Side-chain swaps in a nanobody against a molybdopterin synthase sulfur carrier subunit

The target is the molybdopterin synthase sulfur carrier subunit of a Myxococcales bacterium.

Target sequence: MVEGRFGVQTPFQTLSSDSRLMGIEVLLFGPLAESFGAECLRMDYVEGMRCADLHAQLHQLRPDLSSLLDSCRWAQNHRFVSLDSLVMRTDELAVIPPVAGG

Starting nanobody, numbered sequentially along the chain: QVQLQESGGGLVQAGGSLTLSCAVSGLTFSTSNMGWFRQAPGKEREFVAAILSGSGSTYYTDSVKGRFTISRDNAKNTVFLQMNSLKPEDTAVYYCAARELTLDRSLGEVSISDYWGQGTQVTVSS

Here is the predicted structure of the unmutated complex.
């Protein structure tokens, strides 16, 4: 008996065992996490992509949150980064809303 | 049901050009990342090109950069691969691929689904 997703889907990247793990984890904080109902989303990963690509995907998933998303900063491996930062599959990514006046 | 249907493959002389098309139905095309992969005889399927939803950013494997162009038409649910300056080593079955992200707002979960076409043969003779 085949477990998992045999015969239904294959990873977007190559068929190595690591490429069968779909996506990259993006941590959500504060009001963004509350609005999504989740503290972590698994988003699509394409080798060579930048944080701007994931930012655009979040806008498409939740267009009603566009203003909030545009106020957020991105962190990569515990450091704030610009949207043009290159994303590696092993990165820990976070989307952090402003904390002013909580 | 999701269907990805490639067309435009065939036999072409080295240095020539082909345009592949992939018509997509049964999924939310505008929020799907689209890509092309290829598989030569006796080799594993390899990534060729991707075009991302939202940003529209494109990515290519090194061996095709400057020669191949991926594009999409969201109104027609179609992705294209323009292949120029073809070489015999580009000979392969070319597969259209889609990665659909679906948000379940009640559960706060994102689902990622992969879909593949049946492939179209491209043969480049020297």
């Amino acid at each position: 008996m085949v477990e998992g997703r045999f015969g239904v889907q294959t990873p977007f990247q190559t068929l190595s065992s690591d490429s069968r793990l779909m996506g990259i984890e993006v941590l959500l904080f504060g009001p963004l996490a509350e609005s999504f109902g989740a503290e972590c989303l698994r988003m699509d990963y394409v080798e060579g992509m930048r944080c701007a690509d994931l930012h655009a995907q979040l806008h498409q998933l939740r267009p009603d949150l566009s203003s909030l998303l545009d106020s957020c900063r991105w962190a990569q491996n515990h450091r704030f980064v610009s949207l043009d930062s290159l994303v590696m599959r092993t990165d820990e990514l976070a989307v952090i809303p402003p904390v002013a006046g909580g | 049901q999701v269907q990805l249907q490639e067309s435009g493959g065939g036999l072409v002389q080295a240095g020539g050009s082909l345009t592949l098309s992939c018509a997509v139905s049964g999924l939310t095309f505008s929020t799907s990342n689209m890509g092309w992969f290829r598989q030569a005889p006796g080799k594993e399927r390899e990534f060729v090109a991707a075009i991302l939803s939202g940003s529209g950013s494109t990515y290519y494997t090194d061996s095709v950069k400057g020669r191949f162009t991926i594009s999409r038409d969201n109104a027609k649910n179609t992705v294209f691969l323009q292949m120029n300056s073809l070489k015999p080593e580009d000979t392969a079955v070319y597969y259209c691929a889609a990665r659909e992200l679906t948000l379940d707002r009640s559960l706060g979960e994102v689902s990622i689904s992969d879909y593949w076409g049946q492939g179209t043969q491209v043969t480049v003779s020297s």

All structures and binding effects described here come from computation, and none is an experimental measurement.

1. The first round swaps the binder's Arg105 to Tyr and Ile112 to Lys, both in CDR3, and is predicted to diminish binding sharply. Arg105 forms a salt bridge with target Asp64, while Ile112 lies against target Met22 and Arg42. The variant cannot be placed reliably. Either the lost bridge or a new positive charge beside Arg42 could be responsible, and the starting design remains the running best.

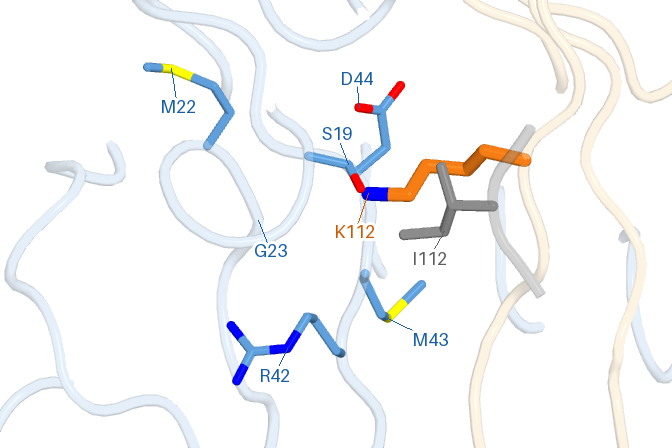
Ile112 to Lys near target Met22 and Arg42, with the old side chain gray, the new one orange and target residues blue. Here and below, any dashes link polar atoms that lie close in one sampled model; only those that persist from model to model count as bonds in the text.

2. Swapping Ser55 to Val in CDR2 is expected to hurt badly. The serine touches target Asp53 and hydrogen-bonds to it, whereas the valine variant finds no dependable binding position. A branched side chain without a hydroxyl probably suits this carboxylate poorly.

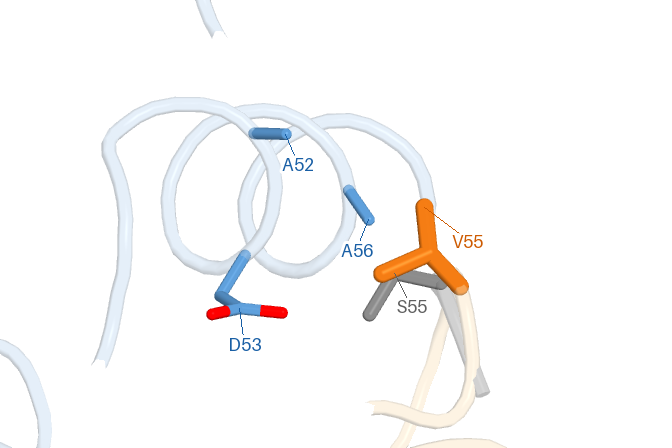
Ser55 to Val, with target Ala52, Asp53 and Ala56.

3. Val110 to Trp and Asp114 to Glu, both in CDR3, are together predicted to stabilize the complex. Valine meets only target Leu41, but the broad indole also reaches Phe36, plausibly covering more hydrophobic surface. Residue 114 moves from target Met22 to Ser16, and the binder shifts, losing the hydrogen bonds from its Ser53 and Gly54 to target Gln60. Neither swap can take sole credit, and both enter the running best.

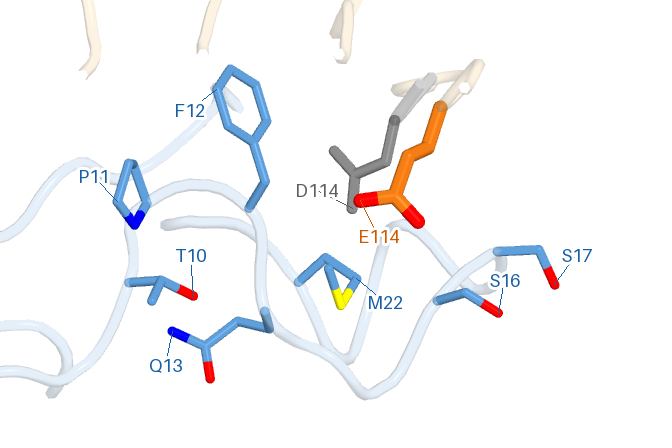
Asp114 to Glu, with target Phe12, Ser16 and Met22.

4. With Thr31 to Tyr in CDR1, the design is inferior by the score. Threonine rests against target Gln60 and Leu61, and its backbone hydrogen-bonds to Gln57. Tyrosine keeps only the Leu61 contact, suggesting that the ring is too bulky to sit as closely on this helix. Threonine stays.

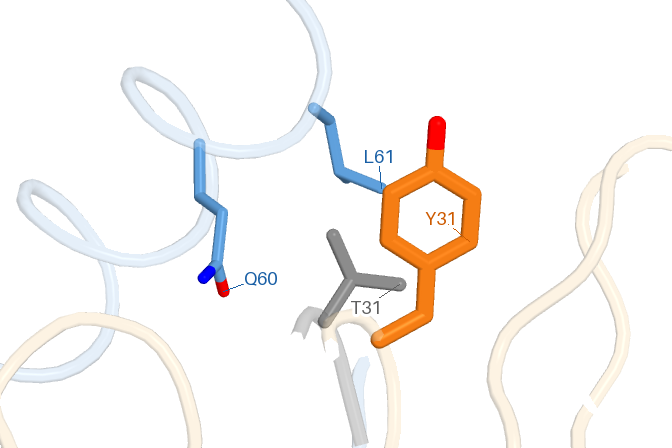
Thr31 to Tyr, with target Gln60 and Leu61.

5. Tyr59 to Gly in CDR2 is predicted to destabilize the complex severely. The tyrosine covers target Val46, Gly48 and Met49 and hydrogen-bonds to Asp53. Glycine merely grazes Val46, and the binder shifts. The likely cost is leaving this largely nonpolar patch uncovered, and the swap is dropped.

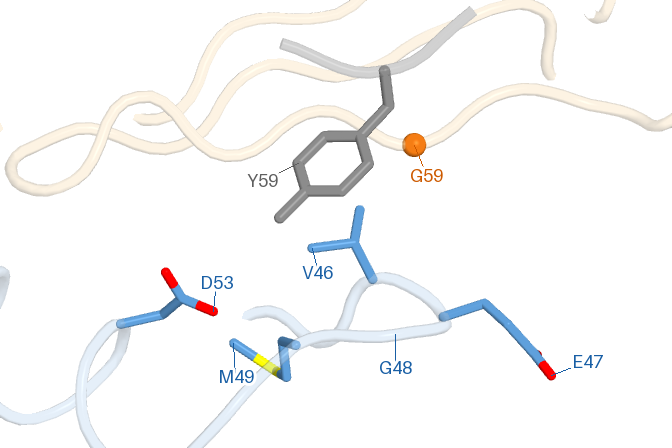
Tyr59 to Gly, with target Val46, Gly48, Met49 and Asp53.

6. Changing Ser55 to Gly is expected to hurt. The hydrogen bond and packing with target Asp53 disappear, leaving a faint touch on Ala56. Since glycine adds no bulk, this result and round 2 together suggest that the hydroxyl itself matters. Serine is retained.

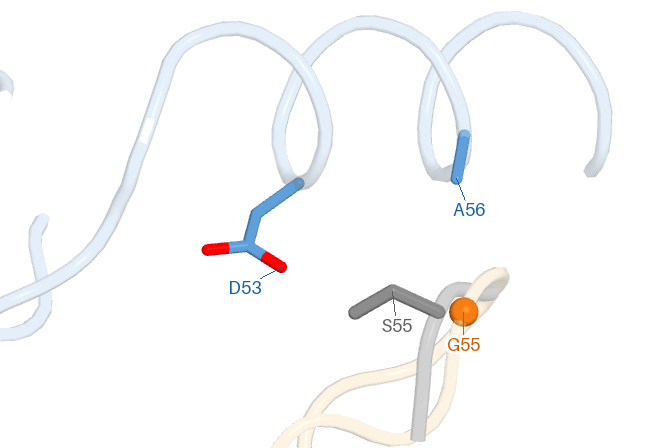
Ser55 to Gly, with target Asp53 and Ala56.

7. The swap of Asn33 to Pro in CDR1 is far inferior by the score. Asparagine sits against target Phe12 and hydrogen-bonds to Asp44, but with proline no credible complex emerges. Proline cannot donate a hydrogen bond and also constrains the backbone, either of which may explain the result.

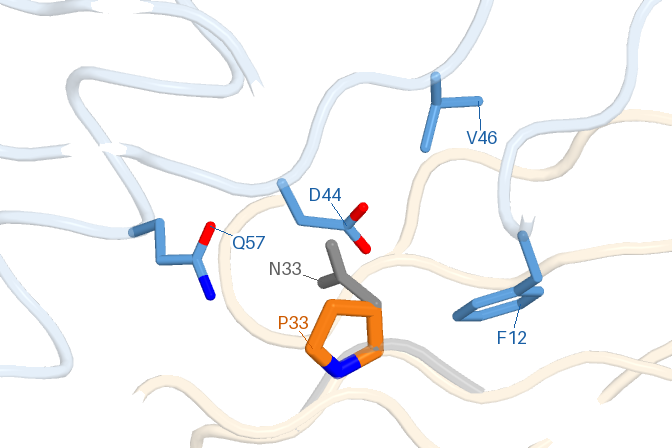
Asn33 to Pro, laid onto the earlier design's pose, with target Phe12, Asp44 and Gln57.

8. Tyr59 to Phe is predicted to boost binding. The ring still covers target Val46, Gly48 and Met49, although the hydrogen bond to Asp53 goes with the hydroxyl. Read alongside round 5, this points to the ring as the useful part; the hydroxyl's bond may not repay the cost of shedding water. Phe59 joins the running best.

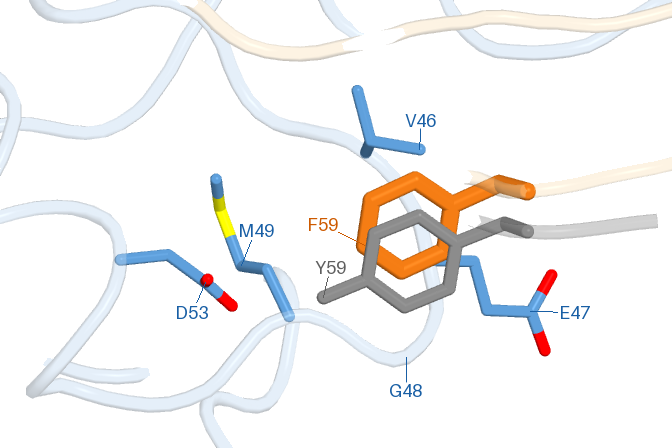
Tyr59 to Phe, with target Val46, Gly48, Met49 and Asp53.

9. Gly54 to Leu and Ser55 to Leu, neighbors in CDR2, are predicted to diminish binding greatly. Gly54 skims target Ala56 and Gln60, and Ser55 bonds to Asp53; the variant has no reliable placement. Crowding against the helix and loss of the hydroxyl are both plausible causes, and neither swap is kept.

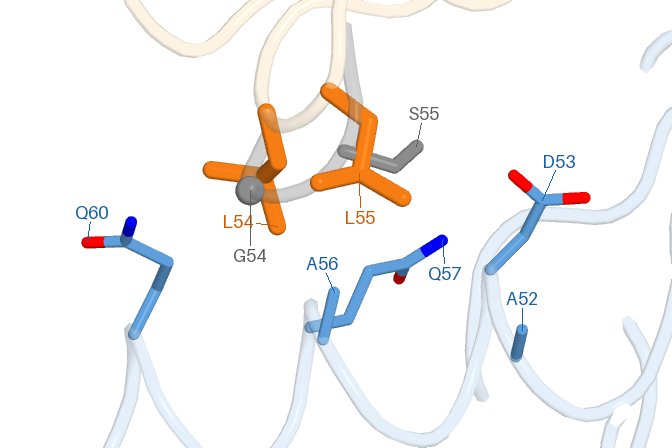
Gly54 to Leu and Ser55 to Leu, with target Asp53, Ala56 and Gln60.

10. Replacing Arg99 in CDR3 with Gln is expected to hurt greatly. Arginine forms a salt bridge with target Asp44, lies against Phe12 and hydrogen-bonds to the backbone of Met22. With the shorter, neutral glutamine, the binder settles into no trustworthy position, so the charge and reach of arginine appear to anchor it.

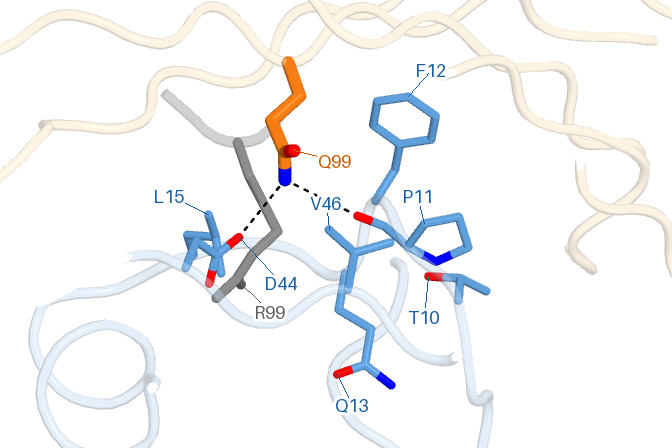
Arg99 to Gln, with target Phe12, Gln13 and Asp44.

11. Tyr115 to Thr, at the end of CDR3, is predicted to leave binding essentially unchanged. Neither side chain makes lasting contact with the target, which probably explains the indifference, although the binder moves and its Leu101 leaves target Leu61. The running best keeps tyrosine.

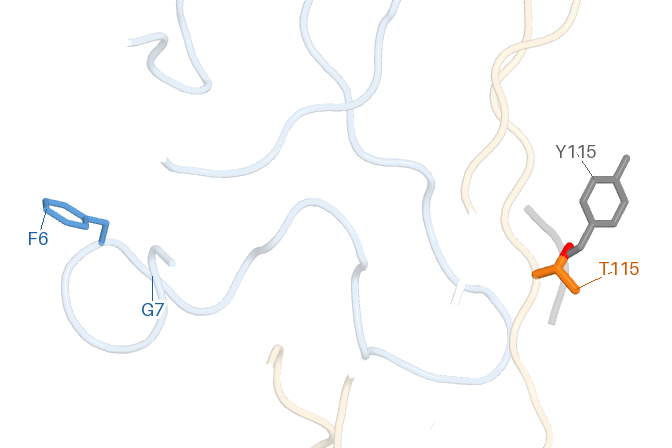
Tyr115 to Thr, with target Phe6 and Gly7.

12. Trp110 to Val, paired with Ile112 to Gln, is predicted to destabilize the complex. Tryptophan lies on target Phe36 and Leu41 and now also hydrogen-bonds to the Phe36 backbone; valine retains only Leu41. At 112, packing along target Arg42, Met43 and Asp44 gives way to a hydrogen bond with the Arg42 backbone. Both swaps reduce packing, so either may contribute, and the pair is discarded.

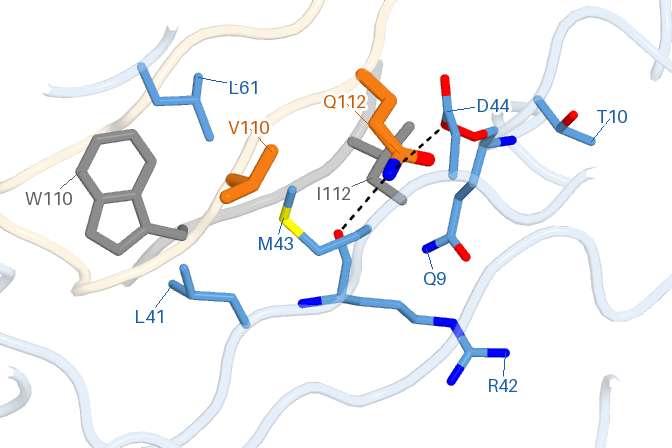
Trp110 to Val and Ile112 to Gln, with target Leu41, Arg42, Met43 and Asp44.

13. Combining Ser53 to Pro in CDR2 with Arg99 to Gln gives a design far inferior by the score. Ser53 hydrogen-bonds to target Gln57 and Arg99 pairs with Asp44, but the variant yields no convincing complex. The glutamine alone does this in round 10, so the proline's own effect is unknown.

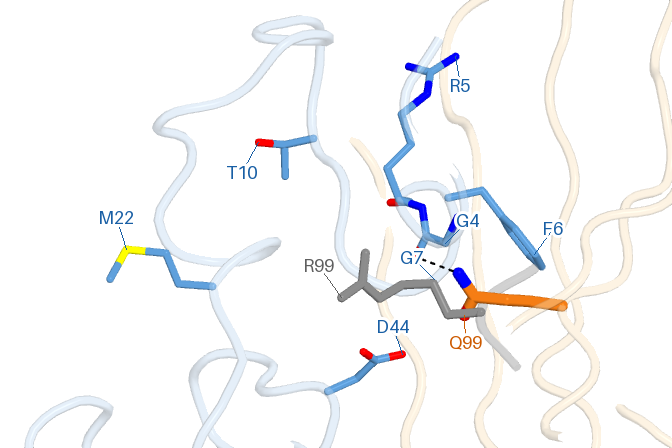
Arg99 to Gln, with target Thr10, Met22 and Asp44.

14. Tyr115 to Trp is expected neither to help nor to hurt appreciably. The binder shifts, yet the larger ring, like tyrosine, finds no persistent partner on the target. As in round 11, the position seems to lie outside the working interface, and the running best is unchanged.

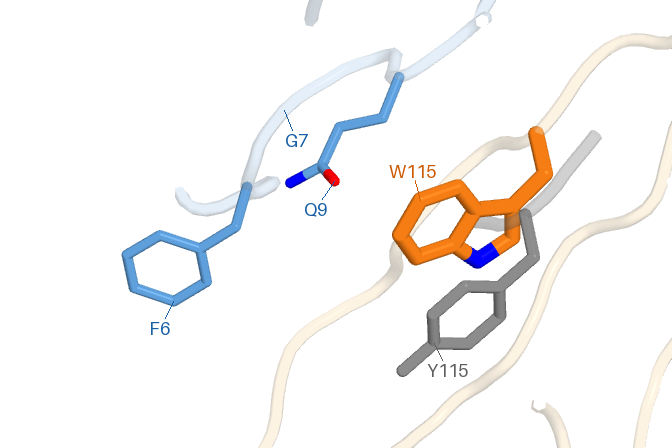
Tyr115 to Trp, with target Phe6, Gly7 and Gln9.

15. Ile112 to Leu is predicted to boost binding. Isoleucine lies along target Arg42, Met43 and Asp44, whereas leucine touches only Asp44 in a shifted complex. The contacts do not explain the gain, though moving the branch away from the backbone may let CDR3 settle more comfortably. Leu112 is carried forward.

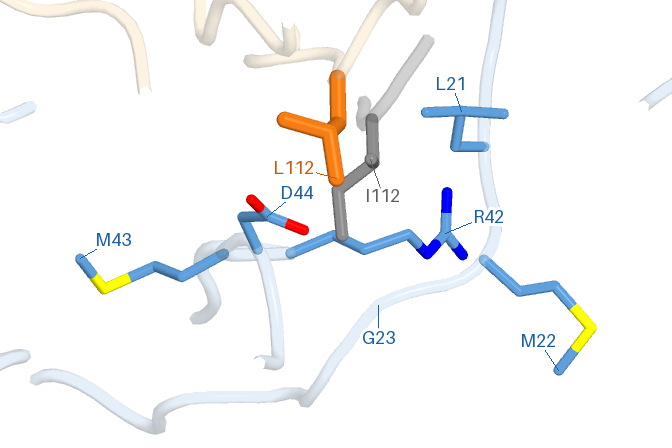
Ile112 to Leu, with target Arg42, Met43 and Asp44.

16. Glu100 to Gln and Leu112 to Ile, both in CDR3, are together expected to hurt. Residue 100 has no sustained target contact in either form, while isoleucine regains target Arg42 and Met43 alongside Asp44. The decline agrees with the preference for leucine in round 15, although an effect of the removed charge cannot be excluded. The running best stands.

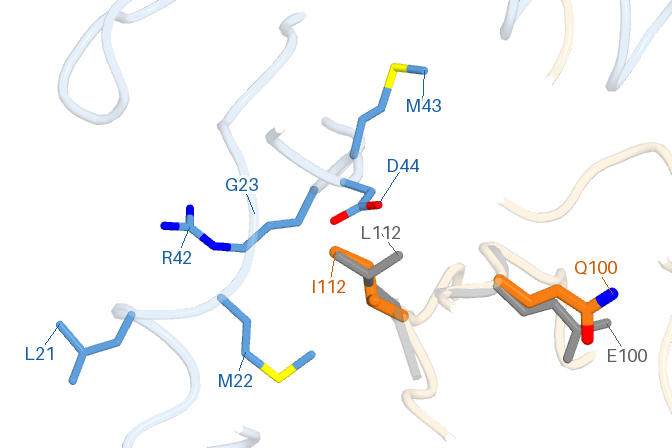
Glu100 to Gln and Leu112 to Ile, with target Arg42, Met43 and Asp44.

The best design overall comes from round 15 and carries Tyr59 to Phe, Val110 to Trp, Ile112 to Leu and Asp114 to Glu. It is far superior to the start by the score, and its interface is predicted with confidence.

Final sequence: QVQLQESGGGLVQAGGSLTLSCAVSGLTFSTSNMGWFRQAPGKEREFVAAILSGSGSTFYTDSVKGRFTISRDNAKNTVFLQMNSLKPEDTAVYYCAARELTLDRSLGEWSLSEYWGQGTQVTVSS

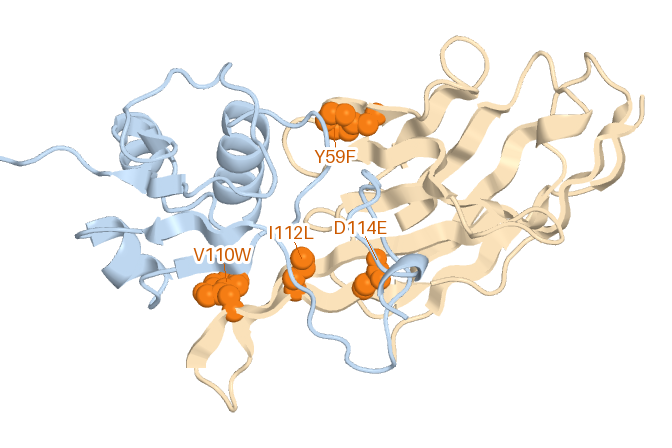
The whole final complex, with the target pale blue, the binder pale orange and the side chains that differ from the start as orange spheres.

The predictions favor a binder that gives the target's acidic residues polar partners and covers its nonpolar patches with aromatic rings. Target Asp44 is best served by a long, positive arginine at binder position 99 and a hydrogen-bonding asparagine at 33, with leucine at 112 alongside. Target Asp53 favors a small hydroxyl side chain at 55, accompanied by the binder's Ser57, whose role is untested. Phenylalanine at 59 suits the target's Val46, Gly48 and Met49, and a compact threonine at 31 suits Gln60. Tryptophan at 110 covers target Phe36 and Leu41, though its benefit is never separated from accompanying swaps.

The same predictions argue against glutamine at binder position 99, proline at 33, glycine at 59, a bulky ring at 31, and glycine or hydrophobic side chains at 55. Position 115 appears to offer little. Nor do they always favor more contacts, since Phe59 and Leu112 each give up an interaction and still improve predicted binding.